Shaping a nanobody against ULK2

The target is a portion of ULK2, a serine/threonine protein kinase that helps initiate autophagy. The site spans a helical stretch, neighbouring strands and their loops, and mixes aromatic, aliphatic and charged side chains. The binder is a 120-residue nanobody with three binding loops, CDR1 to CDR3. All structures and binding effects here are computed, not measured.

Target sequence: MEVVGDFEYSKRDLVGHGAFAVVFRGRHRQKTDWEVAIKSINKKNLSKSQILLGKEIKILKELQHENIVALYDVQELPNSVFLVMEYCNGGDLADYLQAKGTLSEDTIRVFLHQIAAAMWILHSKGIIRRDLKPQNILLSYANHRKSTGSDIRIKIGVIYVKCE

Starting nanobody: QVQLVESGGGLVQAGGSLRLSCAASGSSISGLVVGWYRQAPGKQREVVATSYISGRTYYADSVKGRFTISRDNDKNTVDLQMNNLKPEDTADYYCRARKFSSASSIYSYWGQGTQVTVSS

In silico complex, binder last:
Amino acid sequence: MEVVGDFEYSKRDLVGHGAFAVVFRGRHRQKTDWEVAIKSINKKNLSKSQILLGKEIKILKELQHENIVALYDVQELPNSVFLVMEYCNGGDLADYLQAKGTLSEDTIRVFLHQIAAAMWILHSKGIIRRDLKPQNILLSYANHRKSTGSDIRIKIGVIYVKCE
Amino acid sequence: QVQLVESGGGLVQAGGSLRLSCAASGSSISGLVVGWYRQAPGKQREVVATSYISGRTYYADSVKGRFTISRDNDKNTVDLQMNNLKPEDTADYYCRARKFSSASSIYSYWGQGTQVTVSS
């Protein structure tokens, strides 16, 4: 297990990647049923990534919203920066749409209201997302024992994070 | 730099309550990971409660349901409400804050501590 502050992950638990980072499923070291996403960013790739990383950290530190991926901690190691974030256990919206085919009008309305709520709060902080698409909209199930459409929470992230 | 000063410790009977306060200066506690730790004589310092950046909290099993960590951004304080105190809660209590700096380093700040004694 690799240790990041109060959290840990296995290198085998890779759950996503983006242009500047890899993402692992991890957990709190003391409360092991508390799952987290741990984004690892290599400092060697930081020239362009430093601009994006700084913006992501600033956004996540200042926002607490049910439809925005929560930031728990930031840890720096000699060669890496780690972001410890909320784990979204439902994958992305693109995969959901492909698996479900068509959605009911009610489900579409609920998802659009959640996306609009997230976009509203981002806009109120002076943040405009032009790259929002189903592939970077994440899903989280409120009740892990049962998965129903009414229990799905939309989560907006800054960088693509595919949760299992 | 961030300075932390704890207060609110003292002697209390078992079953009683105390509220510890950690006053921060030199920086806002907003955006910091803040927490309370304790150390009993002859034991290692252990985490009691942590408040993470988004407000998510962690409690040690020994205090869950009895202790509550909270922030007050207006007063720039982090409080620990301790209810139903037990003799086992007797310790020095320390406030800790962690700050991520744009200089690519993380600073950890500790208070000087406040003593809590719970008599049976």

Numbering runs sequentially along each chain, without an antibody scheme. Every change is in the binder, and each candidate is built from and compared with the best design so far.

1. Is Arg98Tyr predicted to make a better or a worse binder? A much worse one. In CDR3, the binder's Arg98 forms a salt bridge with target Asp73. The candidate has no reliable docked structure, but tyrosine lacks a positive charge, so losing that pairing is the likely cause. Arg98 stays.

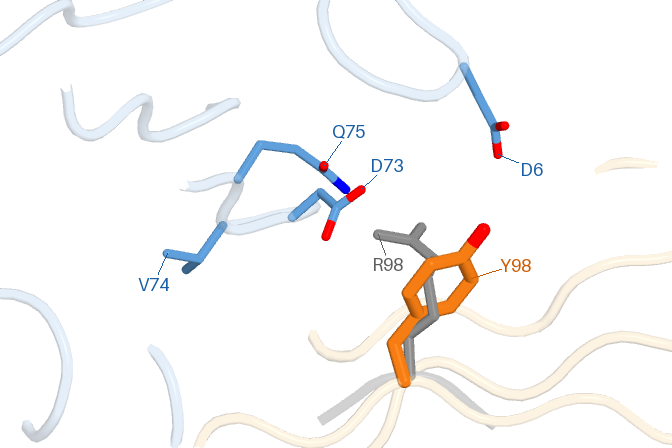
Arg98Tyr is overlaid on the earlier pose near target Asp6 and Asp73, with the old side chain gray, the new one orange and target residues blue. The close-ups each come from a single predicted structure, whose polar contacts are dashed; the description keeps to bonds found in a majority of the models.

2. Is predicted binding impaired by Ser104His with Ile106Leu? No, it is about the same. In CDR3, Ser104 only grazes target Glu76, while histidine reaches target Leu53. Meanwhile, position 106 trades packing on target Gln75 for light contact with that residue and its neighbours. A small gain may offset a small loss, and neither change is kept.

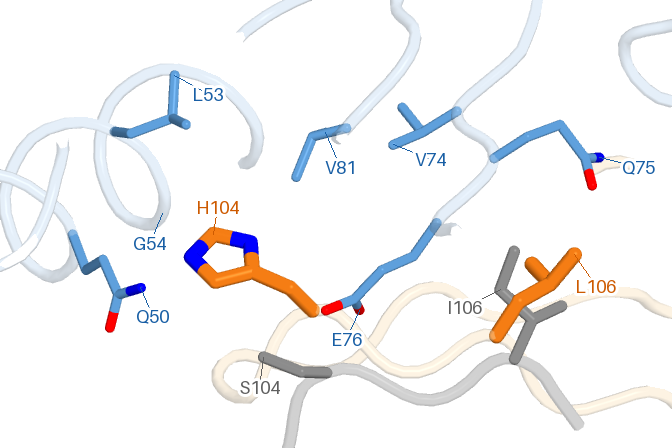
Ser104His and Ile106Leu are shown with target Leu53, Gln75 and Glu76.

3. Do Val33Pro, Ile53Ser and Tyr58His together give a predicted gain, loss or neutral result? A large loss. Val33 in CDR1 rests on target Asp73. In CDR2, Ile53 packs against target Lys61, Leu71, Tyr72 and Asp73, and Tyr58 against target His28, Gln30 and Lys31. No dependable pose emerges. Serine offers less nonpolar surface and proline constrains the backbone, but no single change can be blamed, and all are dropped.

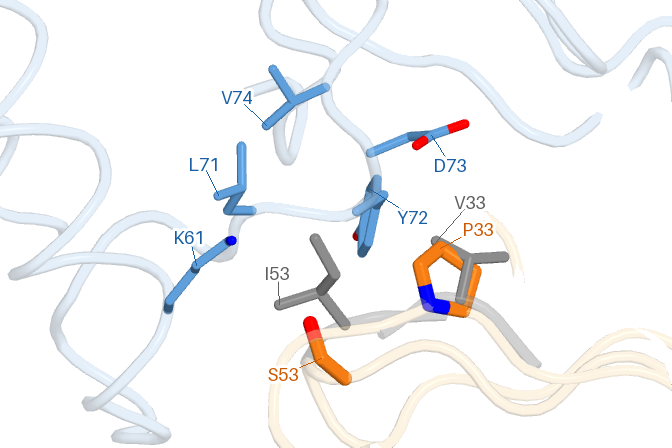
Ile53Ser and Val33Pro are overlaid on the earlier pose beside target Lys61, Leu71, Tyr72 and Asp73.

4. Would you expect Arg98Phe with Ser104Ala to loosen the binder's hold? Yes, the modelled hold loosens sharply. The candidate cannot be placed with confidence. Ser104 has little contact to lose, so suspicion falls on removing the salt bridge to target Asp73, as with tyrosine at this position. Neither change is kept.

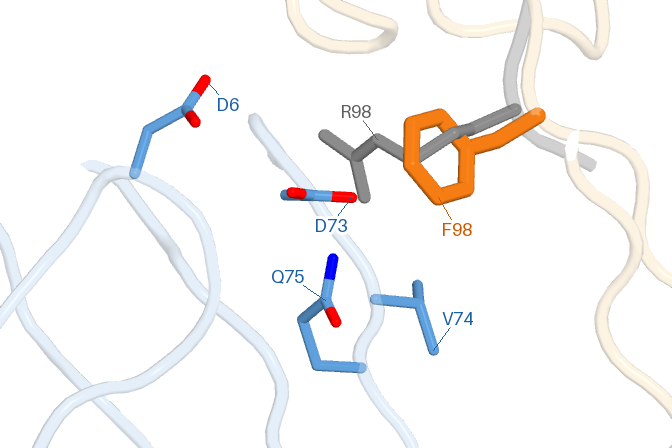
Arg98Phe is overlaid on the earlier pose near target Asp6, Asp73 and Gln75.

5. What is the expected affinity change for Val33Arg with Arg56Ser? A large decrease. In CDR2, Arg56 lies against target Trp34 and Tyr72 and hydrogen-bonds to the latter. Serine is much shorter, while arginine at 33 may be too bulky despite the negative charge of nearby target Asp73. Without a trustworthy pose, these remain inferences, and the pair is discarded.

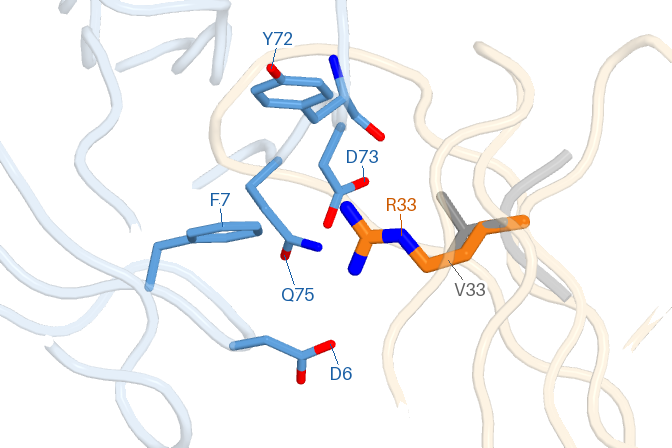
Val33Arg is overlaid on the earlier pose among target Asp6, Phe7, Tyr72 and Asp73.

6. Does Val33Trp with Ser104Phe make a better or a worse binder in the prediction? A far worse one, with no convincing placement. Large rings replace a compact valine against target Asp73 and a serine near target Glu76. Crowding at 33 is plausible, though the two effects cannot be separated. The starting design remains the best design so far.

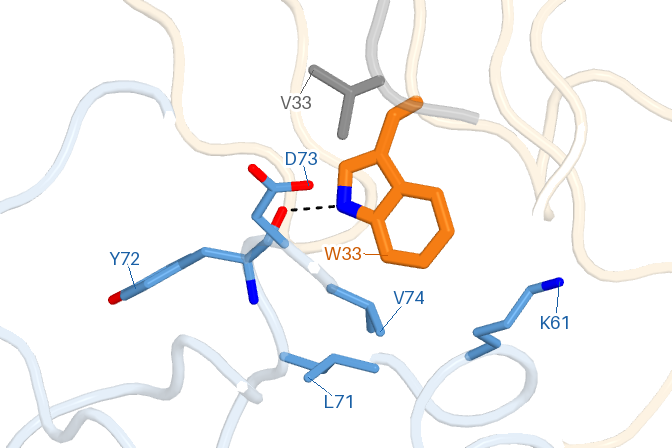
Val33Trp is shown with target Lys61, Tyr72 and Asp73.

7. Does Ile53Leu impair computed binding? Not at all; it enhances it. Leucine keeps the packing on target Lys61, Leu71, Tyr72 and Asp73, and the backbone hydrogen bond with target Tyr72. Unchanged contacts do not explain the gain, although branching farther from the backbone may give a more comfortable fit. This candidate becomes the best design so far.

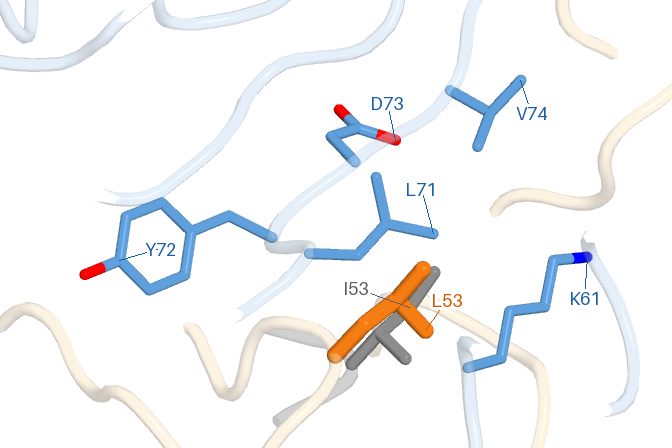
Ile53Leu is shown with target Lys61, Leu71, Tyr72 and Asp73.

8. Is Arg56Ser with Tyr58Phe a gain, a loss or neutral for predicted binding? A large loss. Phenylalanine keeps tyrosine's contacts, and serine still touches target Trp34 and Tyr72 but loses the hydrogen bond. The pose also shifts: the binder's Leu53 leaves target Asp73, and its Arg98 loses a salt bridge that the best design so far makes with target Asp6. Shortening residue 56 may unsettle the wider interface. The pair is not kept.

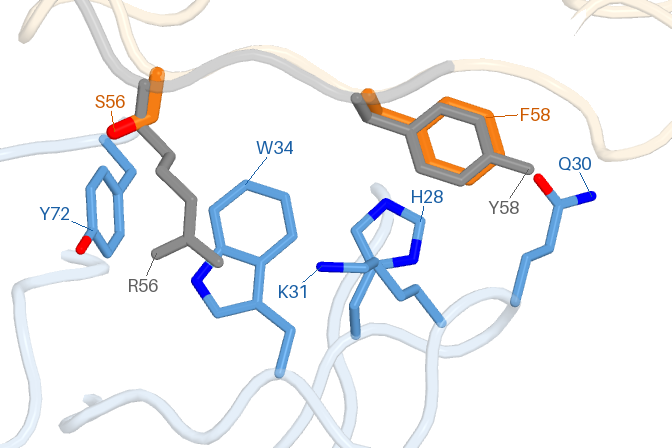
Tyr58Phe and Arg56Ser are shown with target His28, Gln30, Lys31, Trp34 and Tyr72.

9. Would you expect Tyr58Asn to loosen the hold on the target? Yes, the prediction is a much looser hold, with no reliable pose. Tyrosine's ring spreads across target His28, Gln30 and Lys31. A small amide probably cannot supply that broad surface, even though these neighbours are polar. The change is dropped.

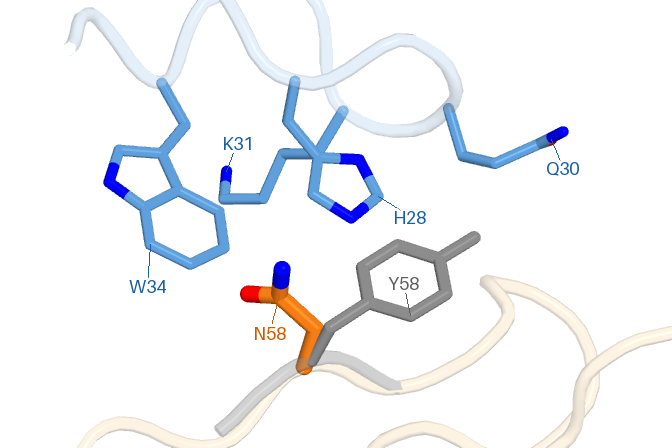
Tyr58Asn is overlaid on the earlier pose beside target His28, Gln30 and Lys31.

10. How is affinity expected to respond to Arg56Trp with Tyr58Asp? It falls steeply, and the docking is uncertain. A rigid ring replaces the flexible arginine against target Trp34 and Tyr72. Aspartate might attract target Lys31, but it gives up the ring at 58, which may be enough to explain the loss. Neither change is kept.

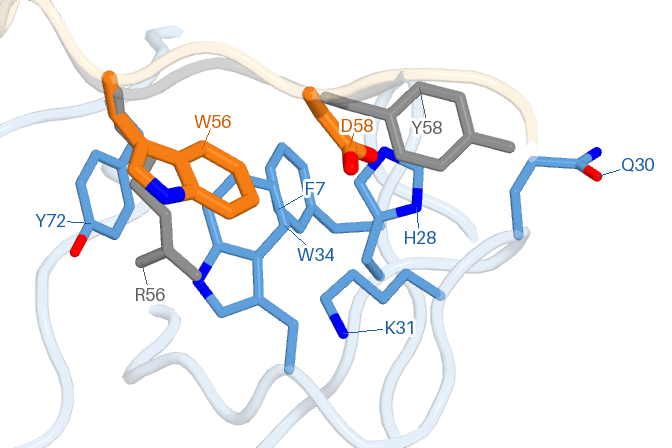
Arg56Trp and Tyr58Asp are overlaid on the earlier pose near target His28, Lys31, Trp34 and Tyr72.

11. Do Ser102Gln and Ser104Gly yield a better or a worse predicted binder? A far worse one. In CDR3, Ser102 makes a backbone hydrogen bond to target Lys43, whereas glutamine merely brushes target Gln50. Gly104 only skims target Glu76 and Val81. The binder's Ile106 gains packing on target Val74, but its Leu53 loses target Asp73. The loop may be less firmly anchored, and both changes are discarded.

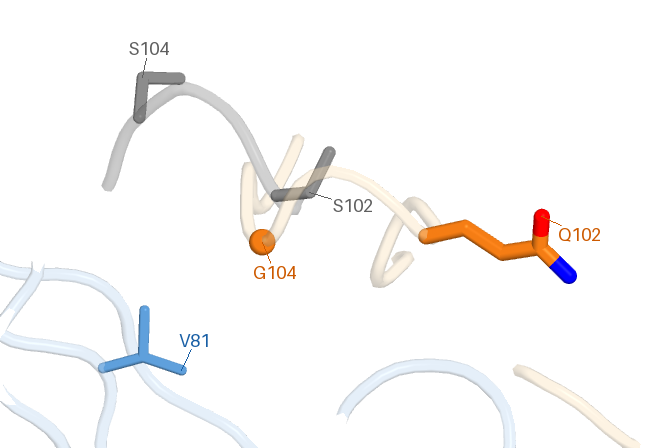
Ser102Gln and Ser104Gly are shown near target Val81, with the earlier binder overlaid on the new pose.

12. Is modelled binding impaired by Arg56Phe with Tyr58Asn? Yes, severely, and no dependable pose is found. Phenylalanine cannot make arginine's hydrogen bond to target Tyr72. However, Tyr58Asn already gives a large loss alone, so this candidate says little about position 56. The best design so far stands.

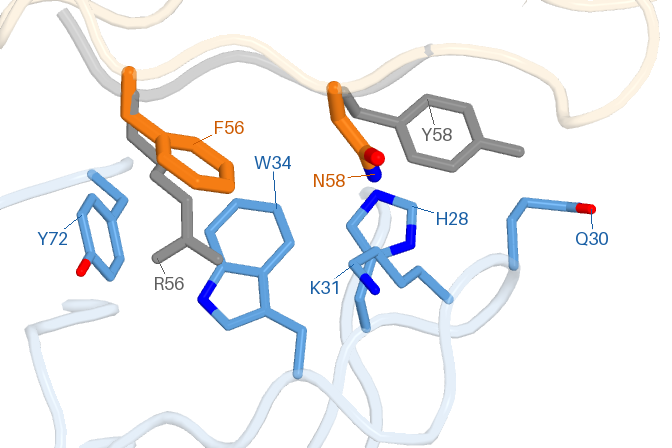
Tyr58Asn and Arg56Phe are overlaid on the earlier pose near target His28, Gln30, Trp34 and Tyr72.

13. Should Val33Ile, Leu53Arg and Arg56Gly count as a predicted gain, loss or neutral result? A large loss, with uncertain placement. Isoleucine adds bulk beside target Asp73, arginine brings positive charge toward target Lys61, and glycine removes the side chain lying on target Trp34 and Tyr72. Any of these could contribute, and none is kept.

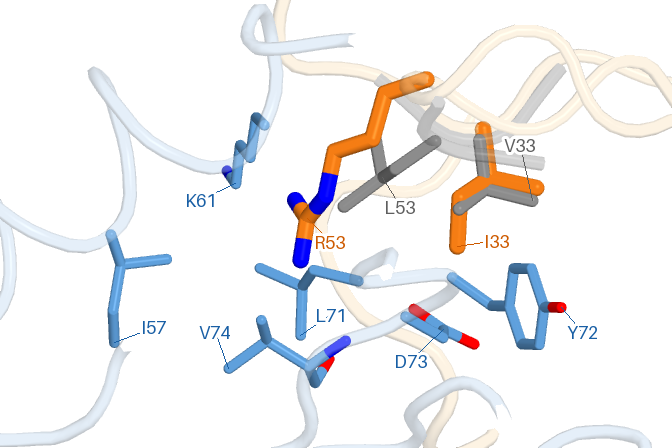
Leu53Arg and Val33Ile are overlaid on the earlier pose near target Lys61, Leu71, Tyr72 and Asp73.

14. Would you expect Arg56Lys, Tyr58Phe and Ile106Thr to loosen the hold? No, they are predicted to tighten it. Lysine still packs on target Trp34 and Tyr72, without the hydrogen bond. Phenylalanine still covers target His28, Gln30 and Lys31, while threonine touches target Gln75 and its neighbours only lightly. These contacts do not explain the gain or identify its source. Comparison with candidate 8, which also has Phe58, suggests that length or positive charge at 56 matters more than the hydrogen bond. All three changes enter the best design so far.

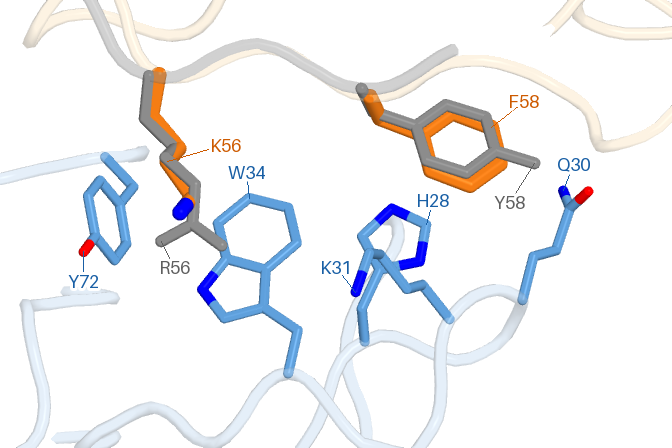
Tyr58Phe and Arg56Lys are shown with target His28, Gln30, Lys31, Trp34 and Tyr72.

15. What affinity change is expected from Tyr52Ala, Leu53Ala and Phe100Glu? A large decrease, with no convincing pose. In CDR2, Tyr52 hydrogen-bonds to target Asp6 and His28 and packs on target Phe7, Trp34 and Tyr72. In CDR3, Phe100 rests on target Ile57, Lys61, Val74 and Glu76. The alanines strip away packing surface, and glutamate puts negative charge near target Glu76. The damage may be shared, and all three changes are dropped.

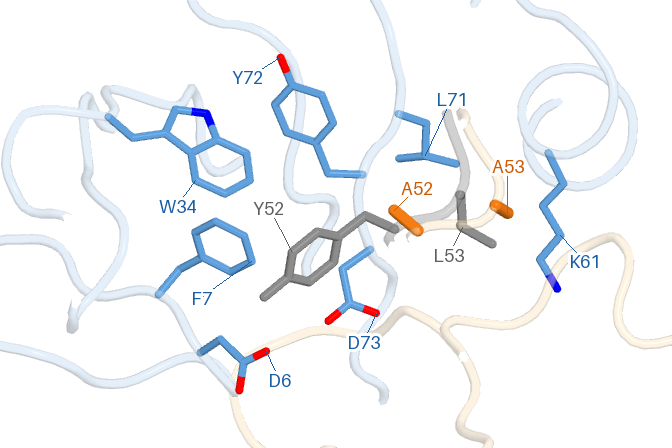
Tyr52Ala and Leu53Ala are overlaid on the earlier pose among target Asp6, Phe7, Trp34, Leu71 and Tyr72.

16. Do Thr50Asn, Tyr52Lys and Leu53Glu make a better or a worse binder in the model? A much worse one, which cannot be docked reliably. Thr50 in CDR2 hardly contacts target Asp6, so the other two changes are likelier causes. Although they could pair with target Asp6 and Lys61, they put charges where a ring and a nonpolar side chain pack closely. None is kept.

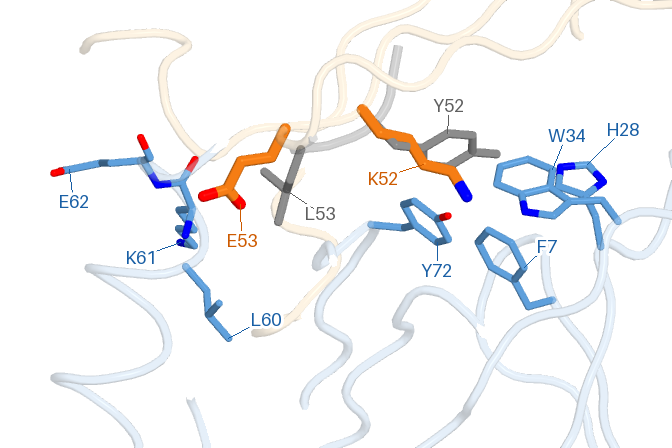
Tyr52Lys and Leu53Glu are overlaid on the earlier pose near target Phe7, Trp34, Lys61 and Tyr72.

17. Is predicted binding impaired by Tyr52Trp? Yes, greatly, and the pose is uncertain. Tryptophan remains aromatic, but it is larger and lacks tyrosine's hydroxyl. It probably cannot reproduce both the hydrogen bonds to target Asp6 and His28 and the fit among the target's rings. Tyr52 stays.

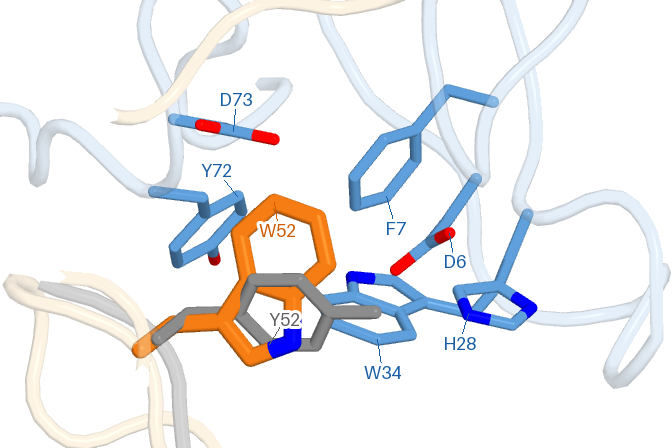
Tyr52Trp is overlaid on the earlier pose among target Asp6, Phe7, His28, Trp34 and Tyr72.

18. Is Ser102Leu with Ser104Leu a predicted gain, loss or neutral result? A gain. In the best design so far, both serines only graze the target. Leu102 now packs on target Gly54, Lys55 and Lys58, and Leu104 on target Leu46, Gln50, Leu53 and Val81. Covering more nonpolar surface along the helical stretch probably explains the improvement, though neither leucine is tested alone. Both are kept.

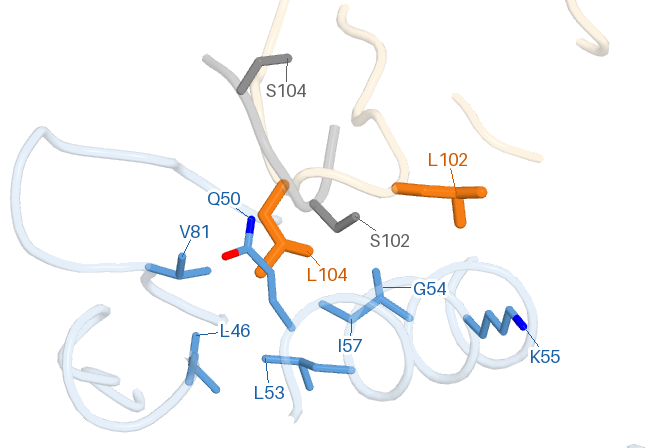
Ser104Leu and Ser102Leu are shown with target Leu46, Gln50, Leu53, Gly54, Lys55 and Val81, with the earlier binder overlaid on the new pose.

The best design overall is candidate 18, carrying Ile53Leu, Arg56Lys, Tyr58Phe, Ser102Leu, Ser104Leu and Ile106Thr. It is predicted to bind far better than the starting nanobody, with a confidently modelled interface.

Final nanobody: QVQLVESGGGLVQAGGSLRLSCAASGSSISGLVVGWYRQAPGKQREVVATSYLSGKTFYADSVKGRFTISRDNDKNTVDLQMNNLKPEDTADYYCRARKFSLALSTYSYWGQGTQVTVSS

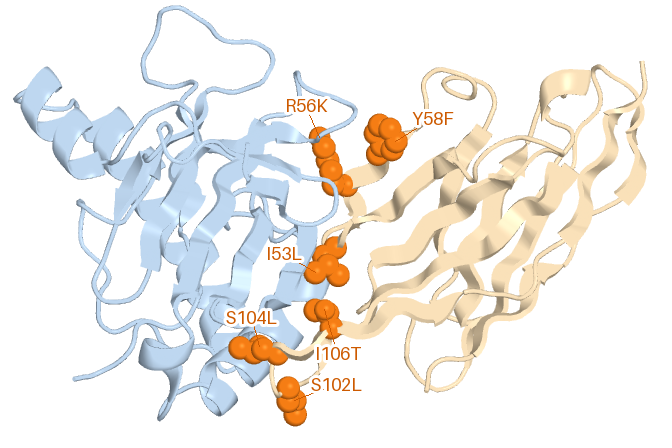
The whole final complex shows the target in pale blue, the binder in pale orange and the side chains that differ from the start as orange spheres.

For this target, the predictions favor a closely fitted CDR2: tyrosine at binder position 52 for packing and hydrogen bonds, leucine at 53 against target Leu71 and Tyr72, a long positive side chain at 56 against target Trp34, and a six-membered aromatic ring at 58. In CDR3, they favor Arg98 paired with target Asp73 and leucines at 102 and 104 against the helical stretch. Val33 and Phe100 are worth retaining, although neither is changed alone, while position 106 seems more tolerant.

The predictions argue against aromatic replacements for Arg98, tryptophan at 52 and asparagine at 58. With less certainty, because the changes come in groups, they also discourage small or charged residues at 52 and 53, short ones at 56, and extra bulk at 33.